Mutations in a minibinder against the cation-independent mannose-6-phosphate receptor

The target is an MRH domain of the human cation-independent mannose-6-phosphate receptor, which delivers enzymes to lysosomes. The site spans several strands and nearby loops, with a mixture of acidic, polar and aromatic side chains.

Target sequence: VNGTITNPINGKSFSLGDIYFKLFRASGDMRTNGDNYLYEIQLSSITSSRNPACSGANICQVKPNDQHFSRKVGTSDKTKYYLQDGDLDVVFASSSKCGKDKTKSVSSTIFFHCDPLVEDGIPEFSHETADCQYLFSWYTSAVCPL

Starting binder, 80 residues: PLSPSQARRLAELGLPLLSQRRLGARSYVARFRDADGRIVRRAAEIDDQGSAKVYLNFRERARAASPSGYRSRFRVIELP

Backbone model:
């Protein structure tokens, strides 16, 4: 909640600061079939997307040229945090179904990396796994105090 | 999960495996050390035959002095 993460082992808390509240857009998901996806990411939940169906998600897949397409690939219920040696991974669940296997729901993971040479940084799309897991990398100074 | 022989292959490529965590039915988060000594985490997917693909997403700076920032590069390492 409110951008504070508590280490479950030592009980210490830290704040993600402004990156928790800001809306970011990750690009780079150009598929071989010509589809081009953009991901809206707001850790505090999306409130001001051009795609109203994204409202309430943490991560929403959209198409720049199709306002009717949106897909919530990350939501805050059952979010899991993995904190090890200052490395933070955040795993988001979703109720959206995997198109490759409708018995599975999609999920997303953000791999945060400390980079003291940037401020907020920008999350970047890595790839979608065969199990419909959407993976992002985010280099930012916000996680350096971990 | 990645096998000991697959981990040895990663180490031979300069990416010694430190740990791994299950992410999905056939996908894992692999934690390894890169050539600069930084710890990185990437997805590995293991097929029915036990072969693995490790998906590298790494950043490189944009052209010198450019205000365009960073760009991501994508590479897959295949480990039979």
């Amino acid at each position: 909640v409110n951008g504070t993460i508590t280490n479950p082992i030592n009980g210490k808390s830290f704040s993600l600061g402004d990156i928790y509240f800001k809306l970011f857009r990750a690009s780079g998901d150009m598929r071989t079939n010509g589809d081009n996806y953009l991901y809206e990411i707001q850790l505090s939940s999306i409130t001001s997307s051009r795609n109203p169906a994204c409202s309430g998600a943490n991560i929403c897949q959209v198409k720049p040229n199709d306002q009717h397409f949106s897909r919530k690939v990350g939501t805050s219920d059952k979010t899991k945090y993995y904190l090890q040696d200052g490395d933070l991974d955040v795993v988001f669940a979703s109720s959206s179904k995997c198109g490759k296997d409708k018995t599975k729901s999609v999920s997303s993971t953000i791999f945060f990396h400390c980079d003291p040479l940037v401020e907020d940084g920008i999350p970047e799309f890595s790839h979608e796994t065969a199990d419909c897991q959407y993976l992002f990398s985010w280099y930012t100074s916000a996680v350096c105090p971990l | 999960p990645l096998s000991p022989s697959q981990a040895r292959r990663l180490a031979e490529l300069g990416l010694p495996l430190l740990s791994q965590r299950r992410l999905g039915a056939r996908s894992y988060v692999a934690r390894f050390r890169d050539a600069d000594g930084r710890i990185v985490r990437r997805a590995a997917e293991i097929d029915d035959q036990g072969s693995a693909k490790v998906y590298l997403n790494f950043r490189e700076r944009a052209r010198a002095a450019s205000p365009s920032g960073y760009r991501s590069r994508f590479r897959v390492i295949e480990l039979p």

All structures and binding outcomes here are computed predictions, not measurements. Each mutant is made from, and compared with, the best design so far, called the incumbent. Mutated positions always belong to the binder.

1. The mutations are R to H at position 26 and E to F at position 45. Loop residue R26 makes a backbone hydrogen bond to target D131, while strand residue E45 rests against target T129 and hydrogen-bonds to the backbone of A130. Compared with the incumbent, this mutant shows a loss of predicted affinity and is dropped. It cannot be placed reliably on the target, so its contacts offer no explanation.

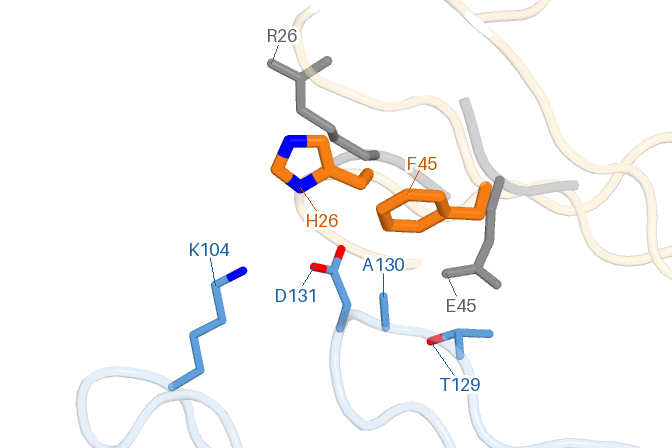
R to H at position 26 and E to F at position 45, with old side chains gray, new ones orange, and target K104, T129, A130 and D131 blue. Dashes in these pictures mark polar contacts in a single prediction; the discussion ignores those that don't recur across predictions.

2. The mutations are L to N at position 23 and R to Y at position 41. Loop residue L23 contacts target Q133. Strand residue R41 forms salt bridges with target D87 and D89, lies against F111, and hydrogen-bonds to H113 and the L88 and F112 backbones. With these mutations, the modelled hold on the target is about the same, and the incumbent stays. N23 hydrogen-bonds to target T109 and Q133. Y41 lies against target F111 and H113 and bonds to D87 and the F112 backbone. These contacts may offset the lost salt bridges.

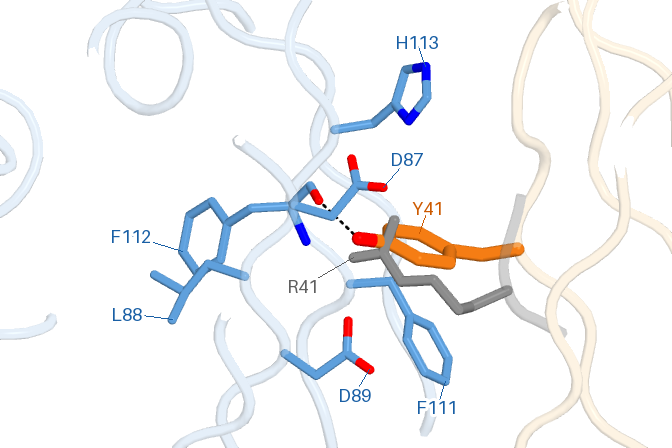
R to Y at position 41, with target D87, D89, F111, F112 and H113.

3. The mutation is V to H at position 40, a strand position that only grazes target H113. It slightly strengthens predicted binding, and the mutant becomes the incumbent. H40 has no lasting contact with the target, so the contacts leave this small gain unexplained.

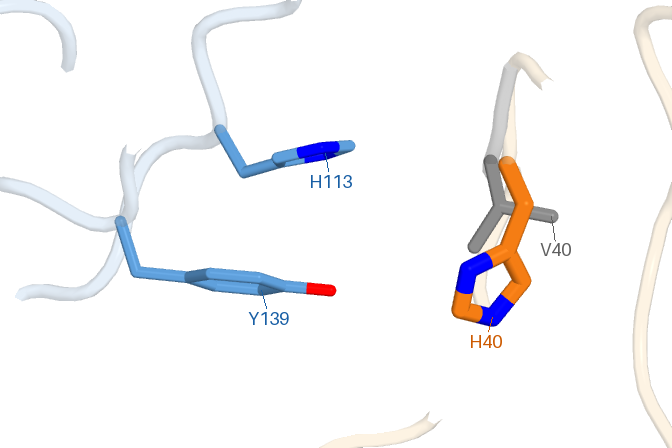
V to H at position 40, with target H113 and Y139.

4. The mutations are R to W at position 21 and R to Y at position 41. R21, on the first strand, lies against target Y82 and pairs with D89, while R41 bridges target D87 and D89. The predicted outcome is a large loss of affinity, and neither is kept. No reliable bound arrangement emerges. Since Y41 is tolerated in mutant 2, the likelier cause is W21, or the removal of both arginines beside target D89.

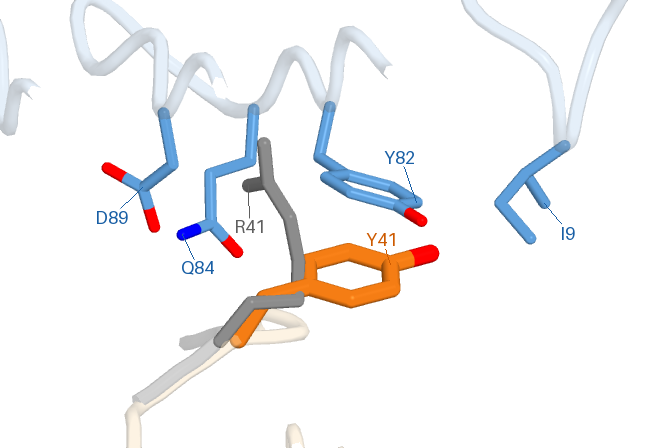
R to Y at position 41, with the old binder overlaid on the new pose and target I9, Y82, Q84 and D89 drawn.

5. The mutation is R to V at position 41, replacing the arginine that spans target D87, D89 and F111. This mutant gives a predicted affinity loss and is discarded. V41 still touches target D87 and F111, but the salt bridges and the bonds to the target backbone disappear. Binder R31 also loses its salt bridge to target D85. A short, nonpolar side chain probably cannot satisfy the polar groups around target F111.

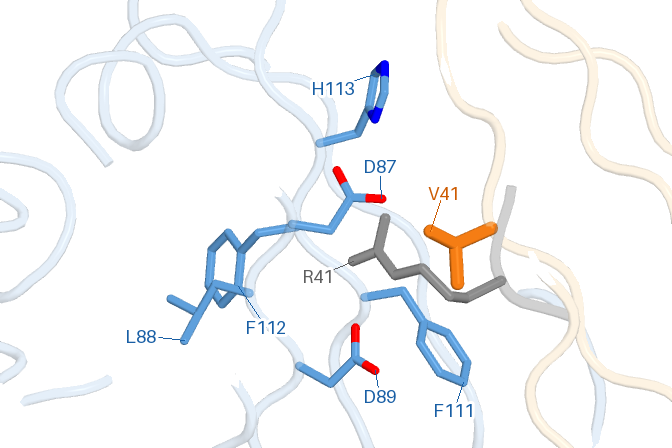
R to V at position 41, with target D87, L88, D89, F111 and F112.

6. The mutations are R to N at position 41, R to F at position 42 and Y to K at position 70. R41 pairs with the target aspartates, its neighbour R42 brushes target H113 and Y139, and loop residue Y70 touches target V118. Relative to the incumbent, the mutant shows lower predicted affinity and is set aside. The binder shifts, with N41 bonding to target D89 and touching F111 and H113, while F42 and K70 make no stable contact. Asparagine may be too short to replace arginine, although its effect is not isolated.

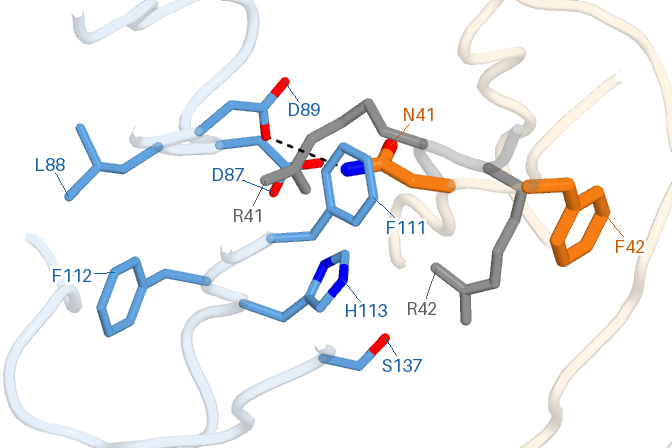
R to N at position 41 and R to F at position 42, with target D87, D89, F111 and H113.

7. The mutations are R to N at position 41, Y to Q at position 55 and S to N at position 72. R41 bridges target D87 and D89, strand residue Y55 leans on target H127, and loop residue S72 hydrogen-bonds to target E124. With these mutations, the modelled hold loosens, and the incumbent stays. In a shifted pose, N41 retains contact with target F111, Q55 only skims target H127, and N72 meets target M30. Binder A25 and R26 lose their backbone bonds to target D131, so the cost may be spread across the interface.

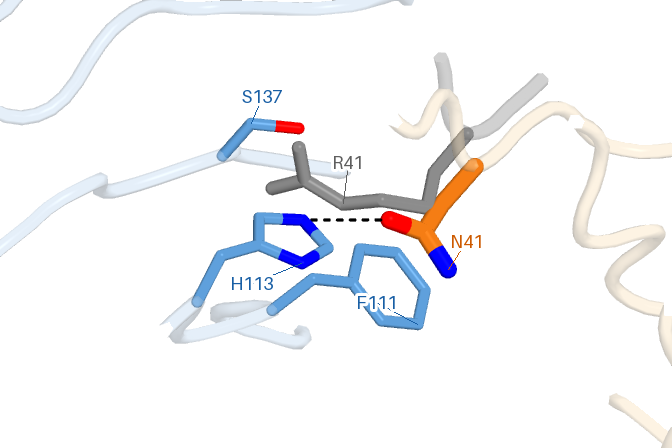
R to N at position 41, with the old binder overlaid on the new pose and target F111, H113 and S137 drawn.

8. The mutation is Y to R at position 70, where the tyrosine touches target V118. It leaves predicted binding essentially unchanged and is not kept. R70 finds no consistent partner. Elsewhere, binder R26 and R59 gain salt bridges to target D131 and E124, while binder L23 and S72 lose contacts. These changes may cancel, or the tyrosine may contribute little.

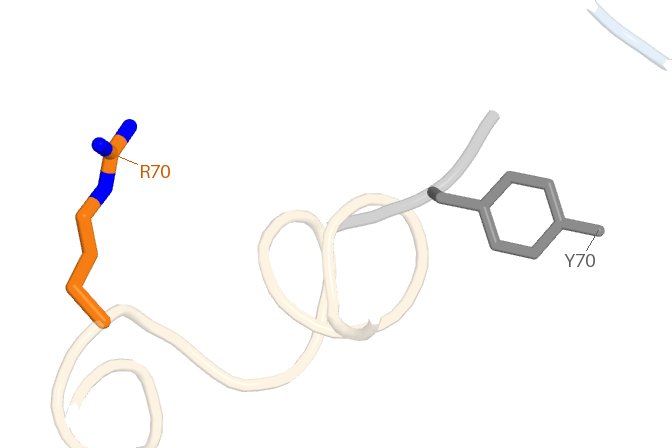
Y to R at position 70, with the old binder overlaid on the new pose and no target residue near enough to draw.

9. The mutations are V to I at position 29 and S to A at position 72. Strand residue V29 sits against target F111, and S72 bonds to target E124. The predicted outcome is a loss of affinity, so the incumbent remains. The mutant's placement is uncertain. Crowding at target F111 and loss of the serine hydroxyl are both possible causes, but cannot be separated.

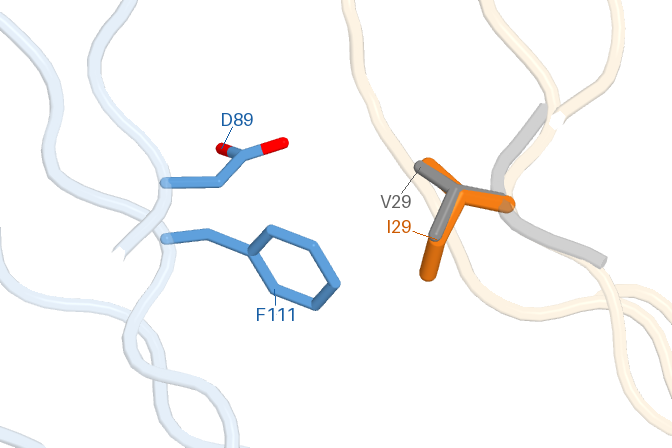
V to I at position 29, with target D89 and F111.

10. The mutations are A to D at position 25 and Y to R at position 55. Loop residue A25 bonds through its backbone to target D131, and Y55 rests on target H127. This mutant gives a large predicted affinity gain and becomes the incumbent. D25 keeps the backbone bond and adds a salt bridge and close contact with target K104, while R55 still rests on target H127. The new charge pair is a plausible cause, though neither mutation is tested alone.

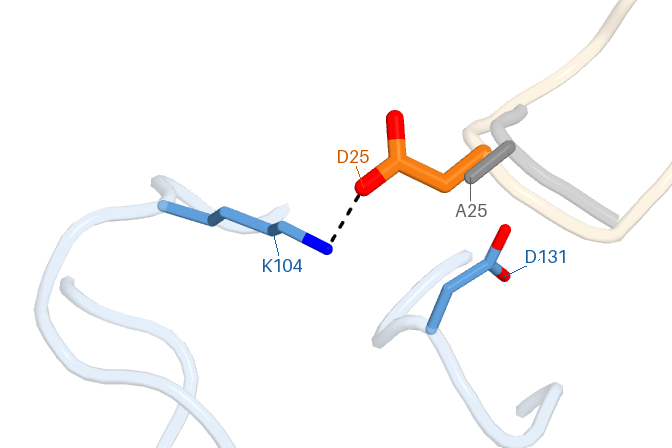
A to D at position 25, with target K104 and D131.

11. The mutations are R to E at position 41 and R to H at position 42. R41 engages target D87, D89 and F111, whereas R42 only grazes target H113 and Y139. Compared with the incumbent, the mutant shows about the same predicted affinity and is not adopted. E41 lies against target F111 and hydrogen-bonds to H113 and S137, while H42 has no regular partner. Binder L18 and S19 gain contacts with target D85. Positive charge at position 41 thus appears dispensable when other contacts compensate.

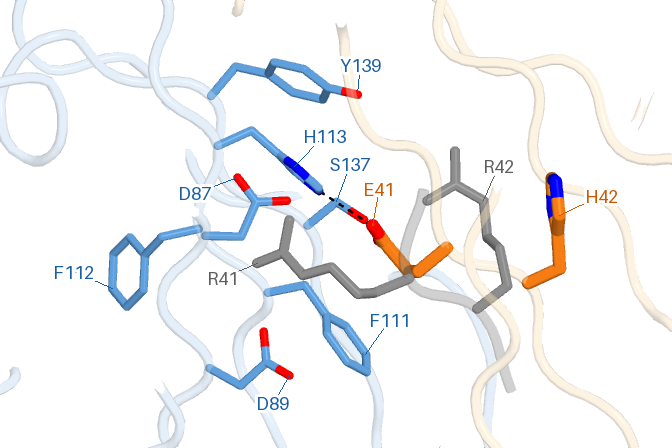
R to E at position 41 and R to H at position 42, with target D87, D89, F111, H113, S137 and Y139.

12. The mutations, all in loops, are R to A at position 26, F to Q at position 58 and A to V at position 64. Only R26 consistently contacts the target, through a backbone bond to D131. With these mutations, the modelled hold tightens, and all are carried forward. A26 keeps that bond, which needs no particular side chain, and Q58 and V64 form no lasting contacts. The contacts do not account for the gain.

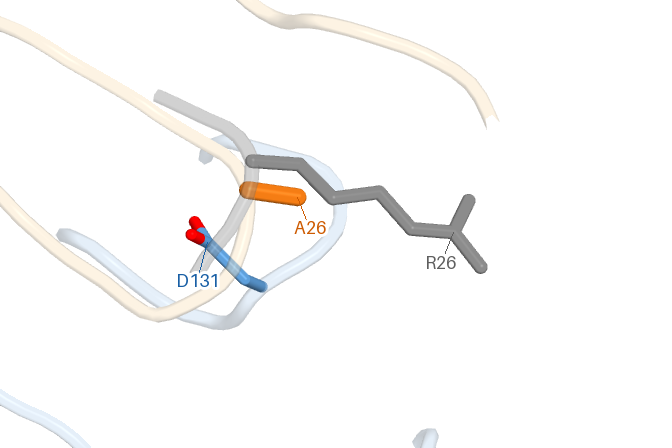
R to A at position 26, with target D131.

13. The mutations are S to E at position 27 and R to H at position 59. Strand residue S27 bonds to target D131 through both backbone and side chain, while loop residue R59 pairs with target D115 and touches Y139. The mutations greatly weaken predicted binding and are dropped. E27 places a negative charge beside target D131, and H59 bonds to target Y139 but lacks the salt bridge. The binder shifts, and its D25 loses target K104 and D131. Charge repulsion plausibly dislodges this loop, though H59 may contribute.

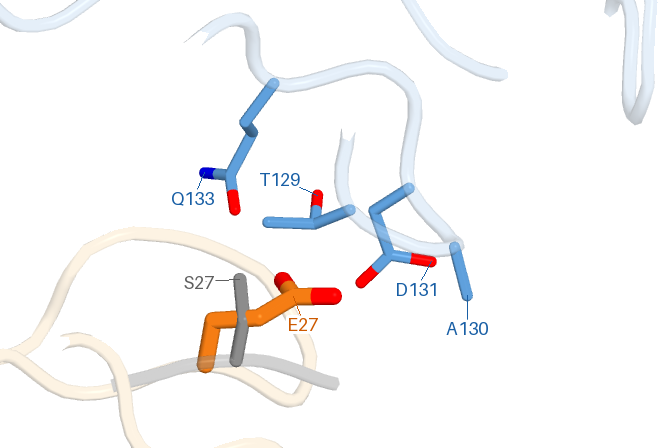
S to E at position 27, with target T129, A130, D131 and Q133.

14. The mutations are A to V at position 43 and S to A at position 68. Strand residue A43 lightly touches target H127, T129 and L135, and loop residue S68 bonds to target E124. The predicted outcome is a loss of affinity, and the incumbent stays. V43 meets target F111 and L135, but binder R41 loses its contact with that phenylalanine, and A68 lacks the serine's bond. The larger valine may crowd R41.

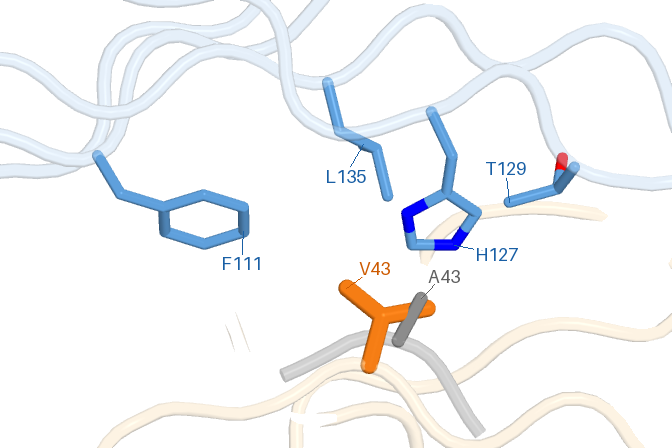
A to V at position 43, with target F111, H127, T129 and L135.

15. The mutations are E to T at position 45, P to N at position 67 and S to H at position 72. E45 contacts target T129 and the A130 backbone, loop residue P67 brushes target I122, and S72 bonds to target E124. This mutant gives a large predicted affinity loss and is discarded. T45 scarcely reaches the glutamate's partners, N67 and H72 make no stable contact, and binder E60 approaches the like-charged target E124. Lost reach at position 45 and this repulsion may both matter.

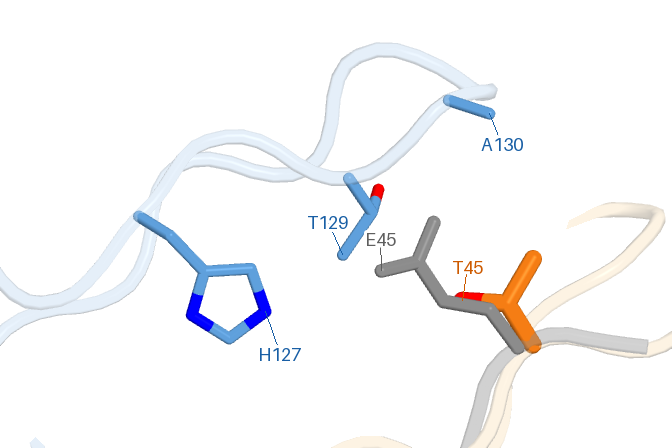
E to T at position 45, with target H127, T129 and A130.

16. The mutations are N to P at position 57 and S to A at position 68. Strand residue N57 skims target S126, and S68 bonds to target E124. Compared with the incumbent, the mutant shows a slight gain in predicted affinity and replaces it. The binder shifts, and neither new residue contacts the target consistently, leaving the gain unexplained. Tolerance of A68 here points to V43 as the likelier liability in mutant 14.

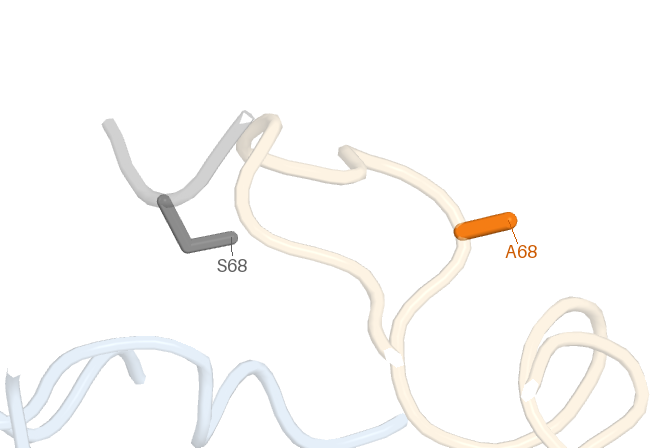
S to A at position 68, with the old binder overlaid on the new pose and no target residue near enough to draw.

Mutant 16 is the best design overall, with a confidently modelled interface and far better predicted binding than the start. It carries the new residues D25, A26, H40, R55, P57, Q58, V64 and A68.

Final sequence: PLSPSQARRLAELGLPLLSQRRLGDASYVARFRDADGRIHRRAAEIDDQGSAKVRLPQRERARVASPAGYRSRFRVIELP

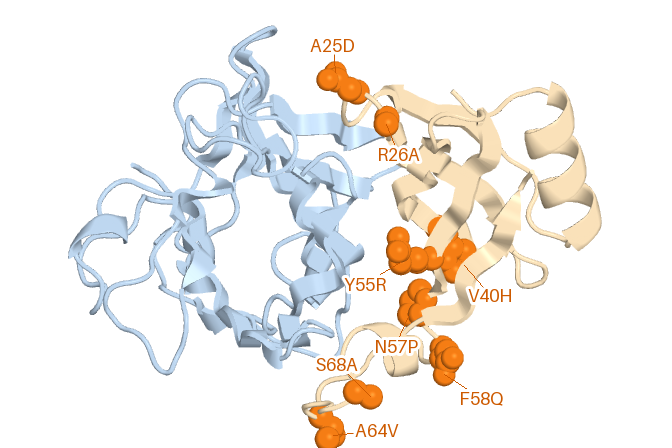
The final complex, with the target pale blue, the binder pale orange, and side chains that differ from the start as orange spheres.

The predictions favor a binder that matches the charges across this site. Arginines at binder positions 21, 31 and 41 meet the acidic patch of target D85, D87 and D89. An aspartate at position 25 pairs with target K104, while the backbone of positions 25 to 27 and the hydroxyl of binder S27 hold target D131. Around target F111, the favored arrangement is valine at position 29, alanine at 43, and a long side chain capable of hydrogen bonding at 41. Tyrosine and glutamate are tolerated at 41 alongside other mutations. Glutamate at position 45 supplies the reach to target T129 and A130, and a large side chain at 55 covers target H127.

The predictions disfavor short side chains at position 41, most directly valine. On the weaker evidence of combined mutations, they also disfavor replacing both R21 and R41 with aromatics, enlarging position 43, replacing E45, and placing a negative charge at position 27, beside target D131.